The target was a pyridoxamine 5'-phosphate oxidase N-terminal domain-containing protein.

Target sequence: MRSFLVFSYYTSAMSKIIGEALDEKSFKQFRARESTVVVATITNNGYPNTTPVHLITAVNKKTLLLAMNRNHQGVINIRHEQKIMLSLCEKNNLNISVRCNAEVFKERMECSLAMCIVKAAVIDIKDDSTHSETISGIRYRCKTERGKRFIQDVFDELETYIE

Starting minibinder sequence: SPEKEEALEVFLEALASPLKYFLQDVQRAISKYENSTGPEGTPEGLQAALKKYGAEFIDDVNGNLALFQQRIADIEAEEAARAKAQ

Here is the predicted structure of the unmutated complex.
């Protein structure tokens, strides 16, 4: 009895597609310079690769920009297969998966030549909420003042593409 | 190989930003040494600041080196897999 009720409970709370663009809540969260997203990319052996990325912003409700090192496996994978998934678990019970086509939009950032800008074009949004309430996301803190300047420089450059 | 050469180029290019920030930190430390009446305005304060910033620069280089080494390892694994398939 308990296993069936738990099973039923989880299936009734399973995710669903809720749109083909970011809603206002998600858009504002991506613009806040605080969130960490898990980026899933497809490797050449068929297994997914995942990495947390906090250098991400939304240009508009259909377009996200990520700053990533050009040697990072996620960037290598994107060059071969554009299909990616972004997973965001955040405060105010914001739990979404964002299916995107991604490409390297700018090969070398002005603020750091080893960093590129990945542009992720939103295909659809899946609501991943369950019975549990997400009250916070992954937060980061710079260890040094130099790290704070680097982060600021990266976001300043990404935000030059906001219209 | 071309992939390894690109990985090396990315690593070498990654040194420019850490160097830029290190030089900014050094300039700031010298300014505080010249203008502060507190601990940062002493020779000992300047030396401690420069040592801290040097260590931070080396940390950045090491982080980028680790990414480069991982990329090289991945390339070599891919090359070995191709050779085995032939």
């Amino acid at each position: 009895m308990r296993s069936f009720l738990v099973f039923s409970y989880y299936t009734s709370a399973m995710s669903k597609i809720i749109g083909e663009a970011l809603d206002e809540k998600s858009f504002k969260q991506f613009r806040a310079r605080e969130s960490t997203v898990v980026v899933a990319t497809i490797t050449n052996n068929g297994y997914p690769n995942t990495t947390p990325v906090h250098l991400i912003t939304a240009v508009n409700k259909k377009t996200l920009l990520l700053a990533m090192n050009r040697n990072h496996q996620g960037v290598i994978n994107i060059r071969h297969e554009q299909k990616i998934m972004l997973s965001l678990c955040e405060k105010n019970n914001l739990n979404i998966s964002v299916r995107c086509n991604a490409e390297v939009f700018k090969e070398r950032m002005e603020c750091s030549l080893a960093m590129c800008i990945v542009k992720a074009a939103v295909i659809d949004i899946k609501d991943d909420s369950t019975h549990s309430e997400t009250i916070s996301g992954i937060r980061y803190r710079c260890k040094t003042e130099r790290g704070k300047r680097f982060i600021q420089d990266v976001f300043d450059e990404l935000e030059t593409y906001i219209e | 190989s071309p992939e390894k050469e690109e990985a090396l180029e990315v690593f070498l290019e990654a040194l420019a930003s850490p160097l830029k920030y290190f030089l900014q930190d050094v300039q700031r430390a010298i300014s505080k040494y010249e203008n502060s009446t507190g601990p940062e305005g002493t020779p000992e304060g300047l030396q401690a600041a420069l040592k801290k910033y040097g260590a931070e620069f080396i940390d950045d280089v090491n982080g980028n080196l680790a990414l480069f080494q991982q990329r090289i390892a991945d390339i070599e694994a891919e090359e070995a897999a191709r050779a085995k398939a032939q």

All structures and binding outcomes were predicted from modelled complexes, and none was measured.

With V10S, E56R and D74E in trial 1, the reference (initially the starting design) was predicted to remain much the better binder. Binder Val10 had rested against target Arg70, Asn71 and Ala114, Glu56 against target Thr144, and Asp74 lightly against target Gln73. The variant could not be placed reliably. Lost nonpolar contact at position 10 or a positive charge near the target's arginines may have contributed.

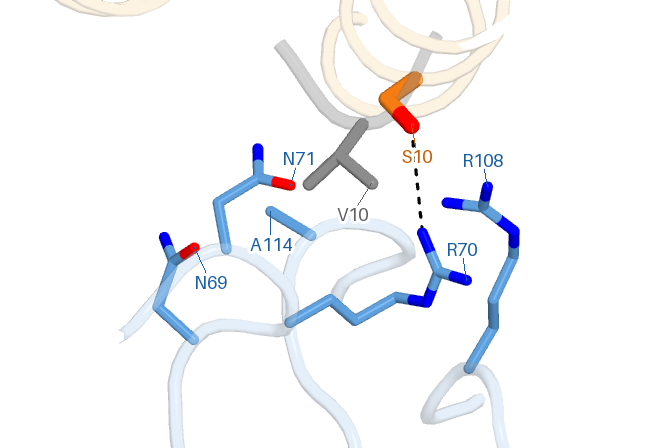
V10S near target Arg70, Asn71 and Ala114, with the old side chain gray, the new one orange and target residues blue. Here and below, any dashes link polar atoms that lie close in one sampled model; the text follows the consensus of the predictions, so the two can differ.

The binder with V10Q and K20V (trial 2) fell far short of the reference in predicted binding. No dependable complex emerged. Glutamine was longer and more polar than Val10, while valine removed a lysine that had grazed target Cys111 and Asp153. Both replacements of Val10 were polar, suggesting a preference for a small nonpolar group, though neither was tested alone.

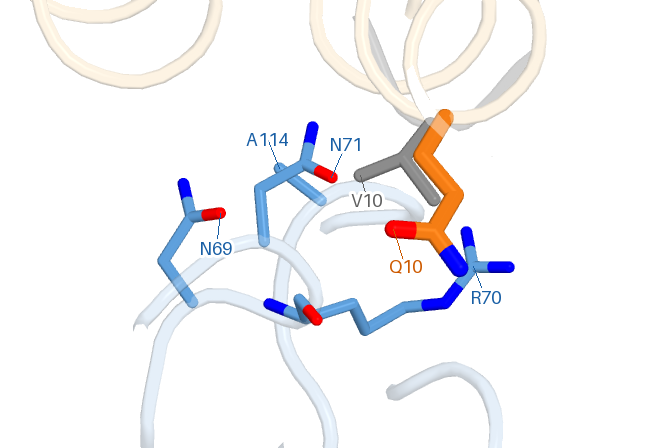
V10Q beside target Arg70, Asn71 and Ala114.

According to the model, A7S, L67M and R71Q (trial 3) likely diminished binding greatly. Binder Ala7 had formed a backbone hydrogen bond to target Asn71, Leu67 had lain against target Asn69, and Arg71 against target Asn71 and Ile76. The variant's position was uncertain. Serine could in principle keep a backbone bond, so altered packing along the binder's second helix was a plausible cause.

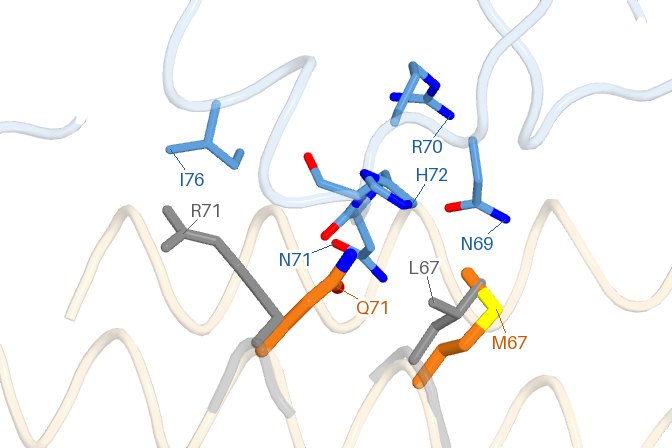
R71Q and L67M laid onto the earlier pose, near target Asn69, Asn71 and Ile76.

For E13D, A14M and E56R (trial 4), computed binding worsened sharply. Binder Glu13 had formed salt bridges with target Arg70 and Arg108 and contacted Leu113, while Ala14 had just reached target Ala114. No reliable pose remained. Aspartate kept the charge but may have been too short, methionine may have crowded the site, and Glu56 again underwent charge reversal.

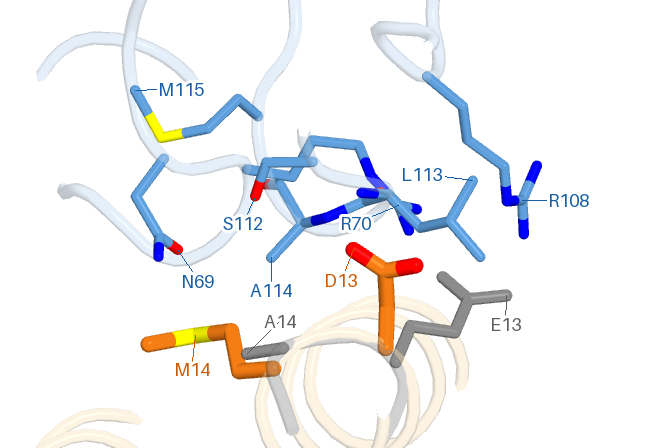
E13D and A14M laid onto the earlier pose, near target Arg70, Arg108, Leu113 and Ala114.

Carrying R28M and F57L (trial 5), the design was predicted to bind more strongly and became the reference. Binder Arg28 had sat close to the like-charged target Arg149, whereas Met28 made no persistent contact. Leu57 brushed target Arg146, where Phe57 had no lasting contact. Relief of repulsion was a reasonable explanation, although the edits were not separated.

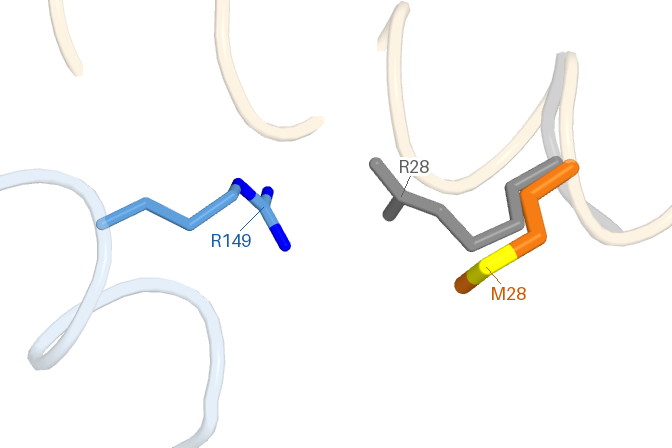
R28M near target Arg149.

When E56A and D60K were applied in trial 6, predicted binding dropped steeply. Binder Glu56 had lain against target Thr144 and Arg146, and Asp60 had formed a salt bridge with Arg146. The variant had no trustworthy pose, probably because both carboxylates were gone and a lysine now stood where it could repel the arginine.

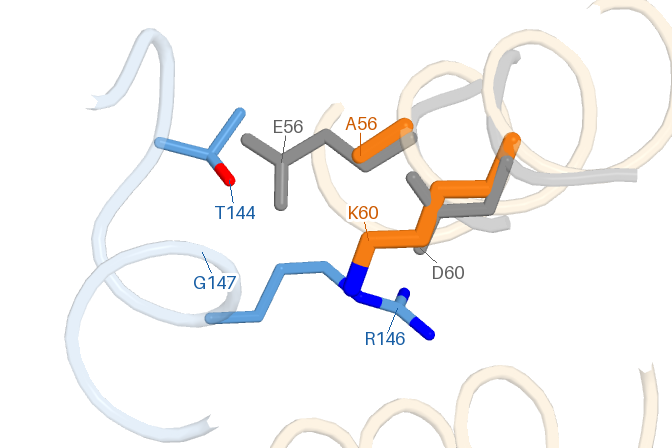
D60K and E56A laid onto the earlier pose, near target Thr144 and Arg146.

With A16P and L57M (trial 7), the reference was outperformed in the prediction, and both edits were carried forward. Neither alanine nor proline at binder position 16 contacted the target consistently, and Met57 only skimmed target Arg146, as leucine had. Binder Asp25, however, gained a salt bridge to Arg146. The edited residues' own contacts did not explain the gain, which may have reflected a small shift of the helices.

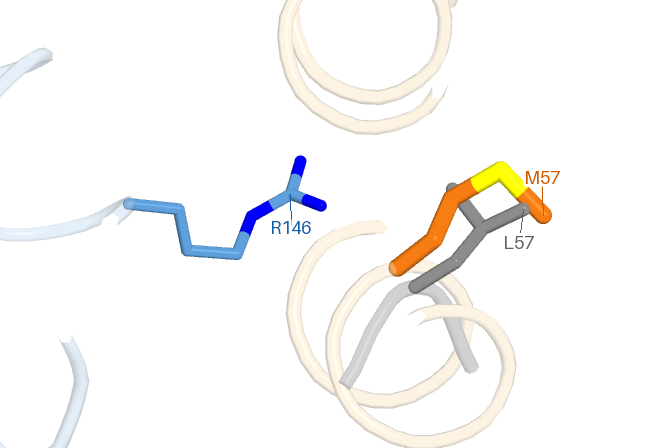
L57M beside target Arg146.

The binder with Q27E and Q47E (trial 8) roughly matched the reference in modelled binding and was not kept. Neither position engaged the target before or after, suggesting that negative charge added away from the contact surface offered little.

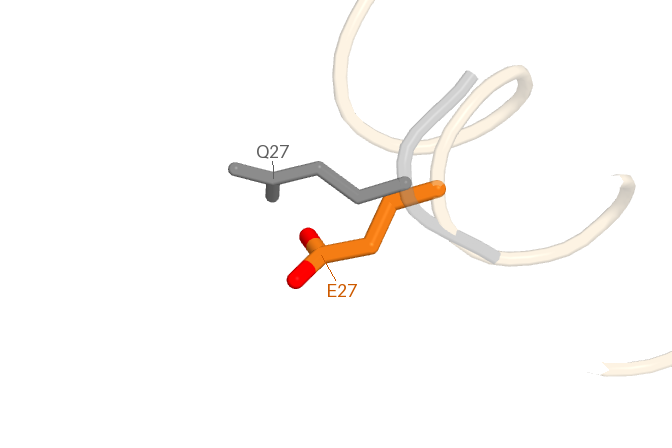
Q27E, with no target residue close enough to be drawn.

The model indicated that E13K and D74E (trial 9) likely weakened binding severely. No credible placement was found. Lysine put a positive charge where binder Glu13 had paired with target Arg70 and Arg108, making repulsion the likelier cause, although lengthening Asp74 beside target Gln73 could not be excluded.

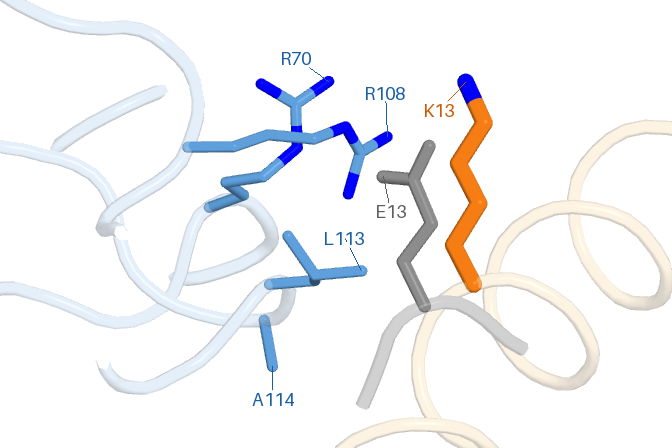
E13K near target Arg70, Arg108 and Leu113.

For D60F, L67Q and F68I (trial 10), predicted binding deteriorated greatly, and the pose was unresolved. Phenylalanine could not reproduce binder Asp60's salt bridge with target Arg146, and glutamine made the Leu67 contact with target Asn69 polar. Binder Phe68 had only grazed target Asn71, so its replacement might have mattered more for the fold.

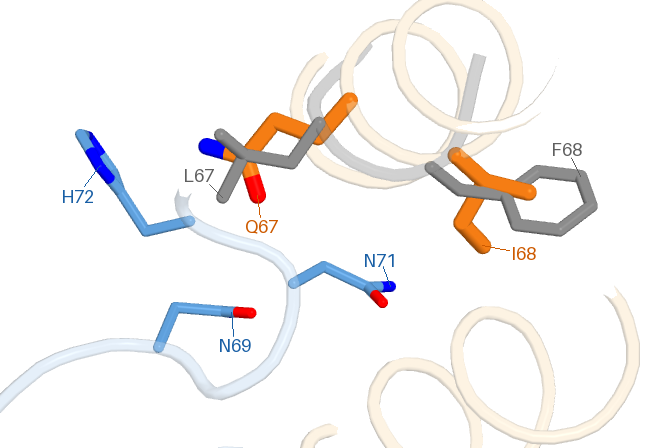
L67Q and F68I laid onto the earlier pose, near target Asn69, Asn71 and His72.

Carrying A7Y and E56L (trial 11), the design was computed to be a far weaker binder. It could not be positioned with confidence. Tyrosine may have been too bulky where binder Ala7 approached target Asn71, and leucine removed Glu56's negative charge beside target Thr144 and Arg146.

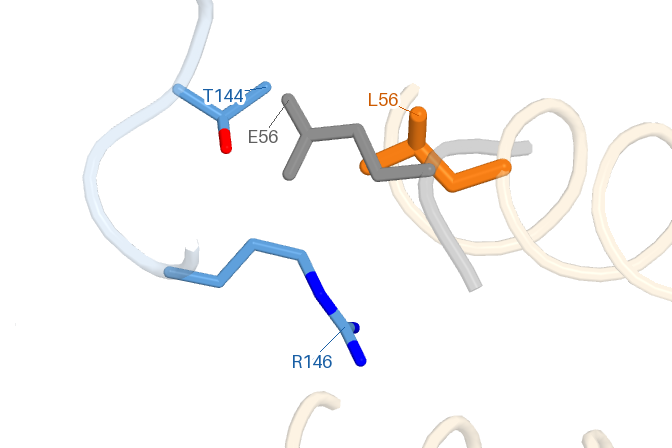
E56L laid onto the earlier pose, near target Thr144 and Arg146.

When A7S, Y21I and M57W were applied in trial 12, expected binding fell heavily. Binder Tyr21 had lain against target Arg146, Arg149 and Phe150, hydrogen-bonding to Asp153 and, through a backbone atom, to Arg149. Isoleucine lacked both its ring and its hydroxyl, which could explain why no reliable complex resulted. Tryptophan's bulk near target Arg146, or Ser7, may also have contributed.

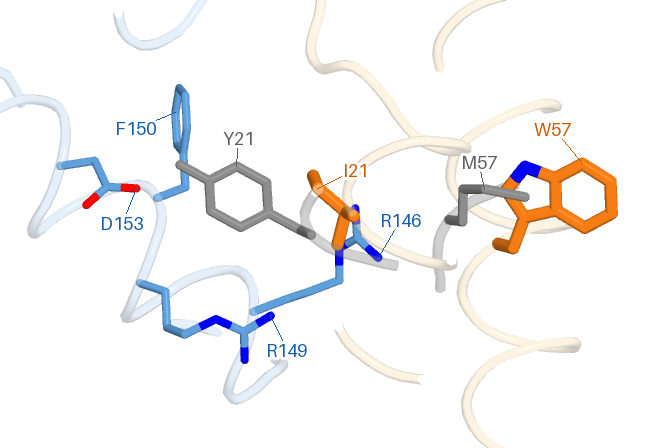
Y21I and M57W laid onto the earlier pose, near target Arg146, Arg149, Phe150 and Asp153.

With P18I, I30V and D74N (trial 13), the reference was surpassed in predicted binding and replaced. Binder Asn74 hydrogen-bonded to target Gln73, which aspartate had merely brushed. Ile18 kept proline's backbone hydrogen bond to target Arg146, and position 30 still had no stable contact. Binder Ser17 took over from Lys20 in bonding to the backbone of target Cys111, and Glu56 lost contact with Arg146. The new amide bond to Gln73 may have helped, as might removing a helical proline.

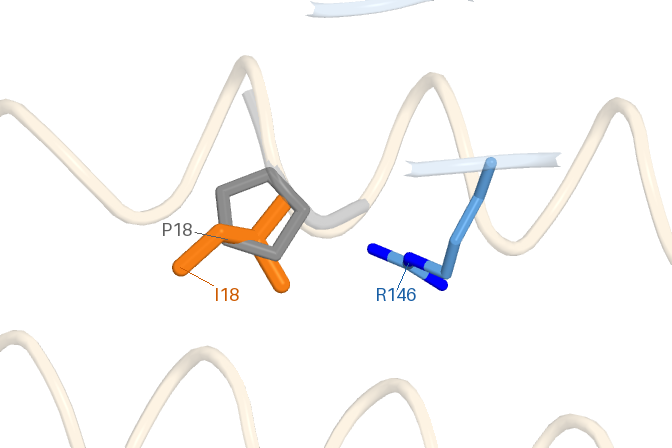
P18I beside target Arg146.

The binder with A14W, Y21M and Q24D (trial 14) greatly underperformed the reference in the prediction. Trp14 pressed against target Ala114, but Met21 retained only tyrosine's contact with Arg146, and Asp24 lost glutamine's hydrogen bond to target Arg149. Binder Ser17 also lost its contacts with target Cys111 and Ser112. The added bulk apparently could not offset these losses and may have displaced Ser17.

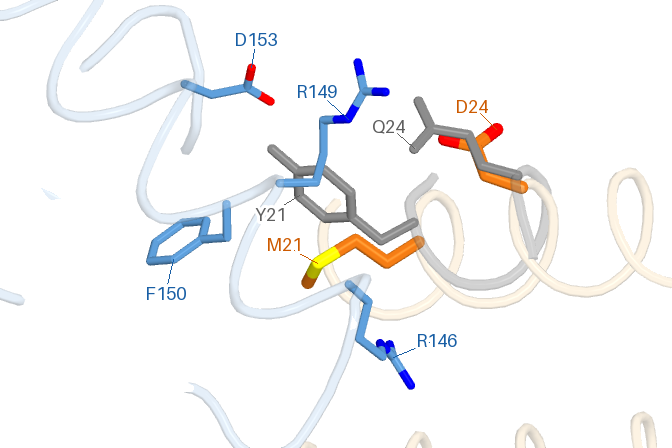
Y21M and Q24D near target Arg146, Arg149, Phe150 and Asp153.

By the model's account, F22W and E56L (trial 15) likely diminished binding, and neither was kept. Binder Trp22 only skirted target Arg146, as phenylalanine had. Leu56 kept the Thr144 contact and reached Arg146, while binder Glu13 gained packing against target Arg108. These added contacts did not explain the decline, though losing a negative charge near Arg146 might have.

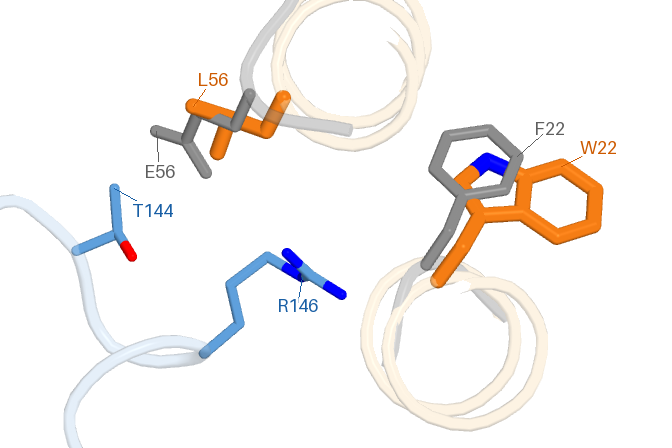
E56L and F22W near target Thr144 and Arg146.

The best design came from trial 13 and was predicted to bind far better than the start, with a confidently modelled interface. It carried A16P, P18I, R28M, I30V, F57M and D74N.

Final sequence: SPEKEEALEVFLEALPSILKYFLQDVQMAVSKYENSTGPEGTPEGLQAALKKYGAEMIDDVNGNLALFQQRIANIEAEEAARAKAQ

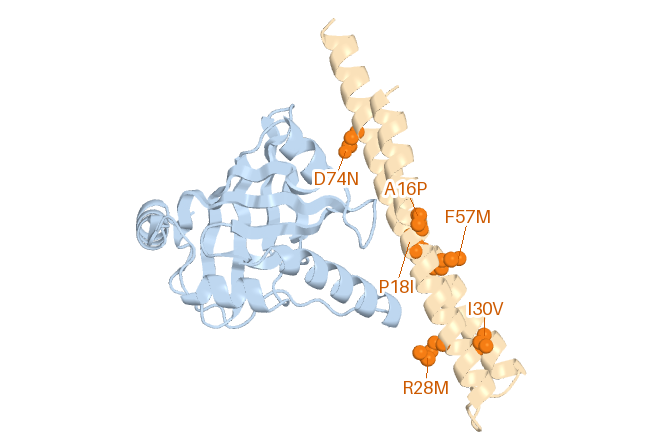
The final complex, with the target pale blue, the binder pale orange and side chains that differ from the start as orange spheres.

Overall, the predictions favored acidic binder residues facing the target's arginines: Glu9 at Arg108, Glu13 at Arg70 and Arg108, Asp25 at Arg146 and Arg149, and Asp60 at Arg146, with Glu56 nearby at Thr144. They also favored Tyr21, whose ring and hydroxyl suited the target surface formed by Arg146, Arg149, Phe150 and Asp153. Binder Ala7, Val10, Leu67 and Arg71 fitted around target Asn69 to Asn71, while Ser17, Gln24, Asn64 and Asn74 supplied neutral hydrogen-bonding groups for target Cys111, Arg149, Asn69 and Gln73, respectively.

The predictions disfavored positive charge at binder positions 13, 28, 56 and 60, polar replacements of Val10, bulk at positions 7 and 14, and loss of Tyr21 or of the acids at 56 and 60. Because every trial combined edits, these preferences remained inferences.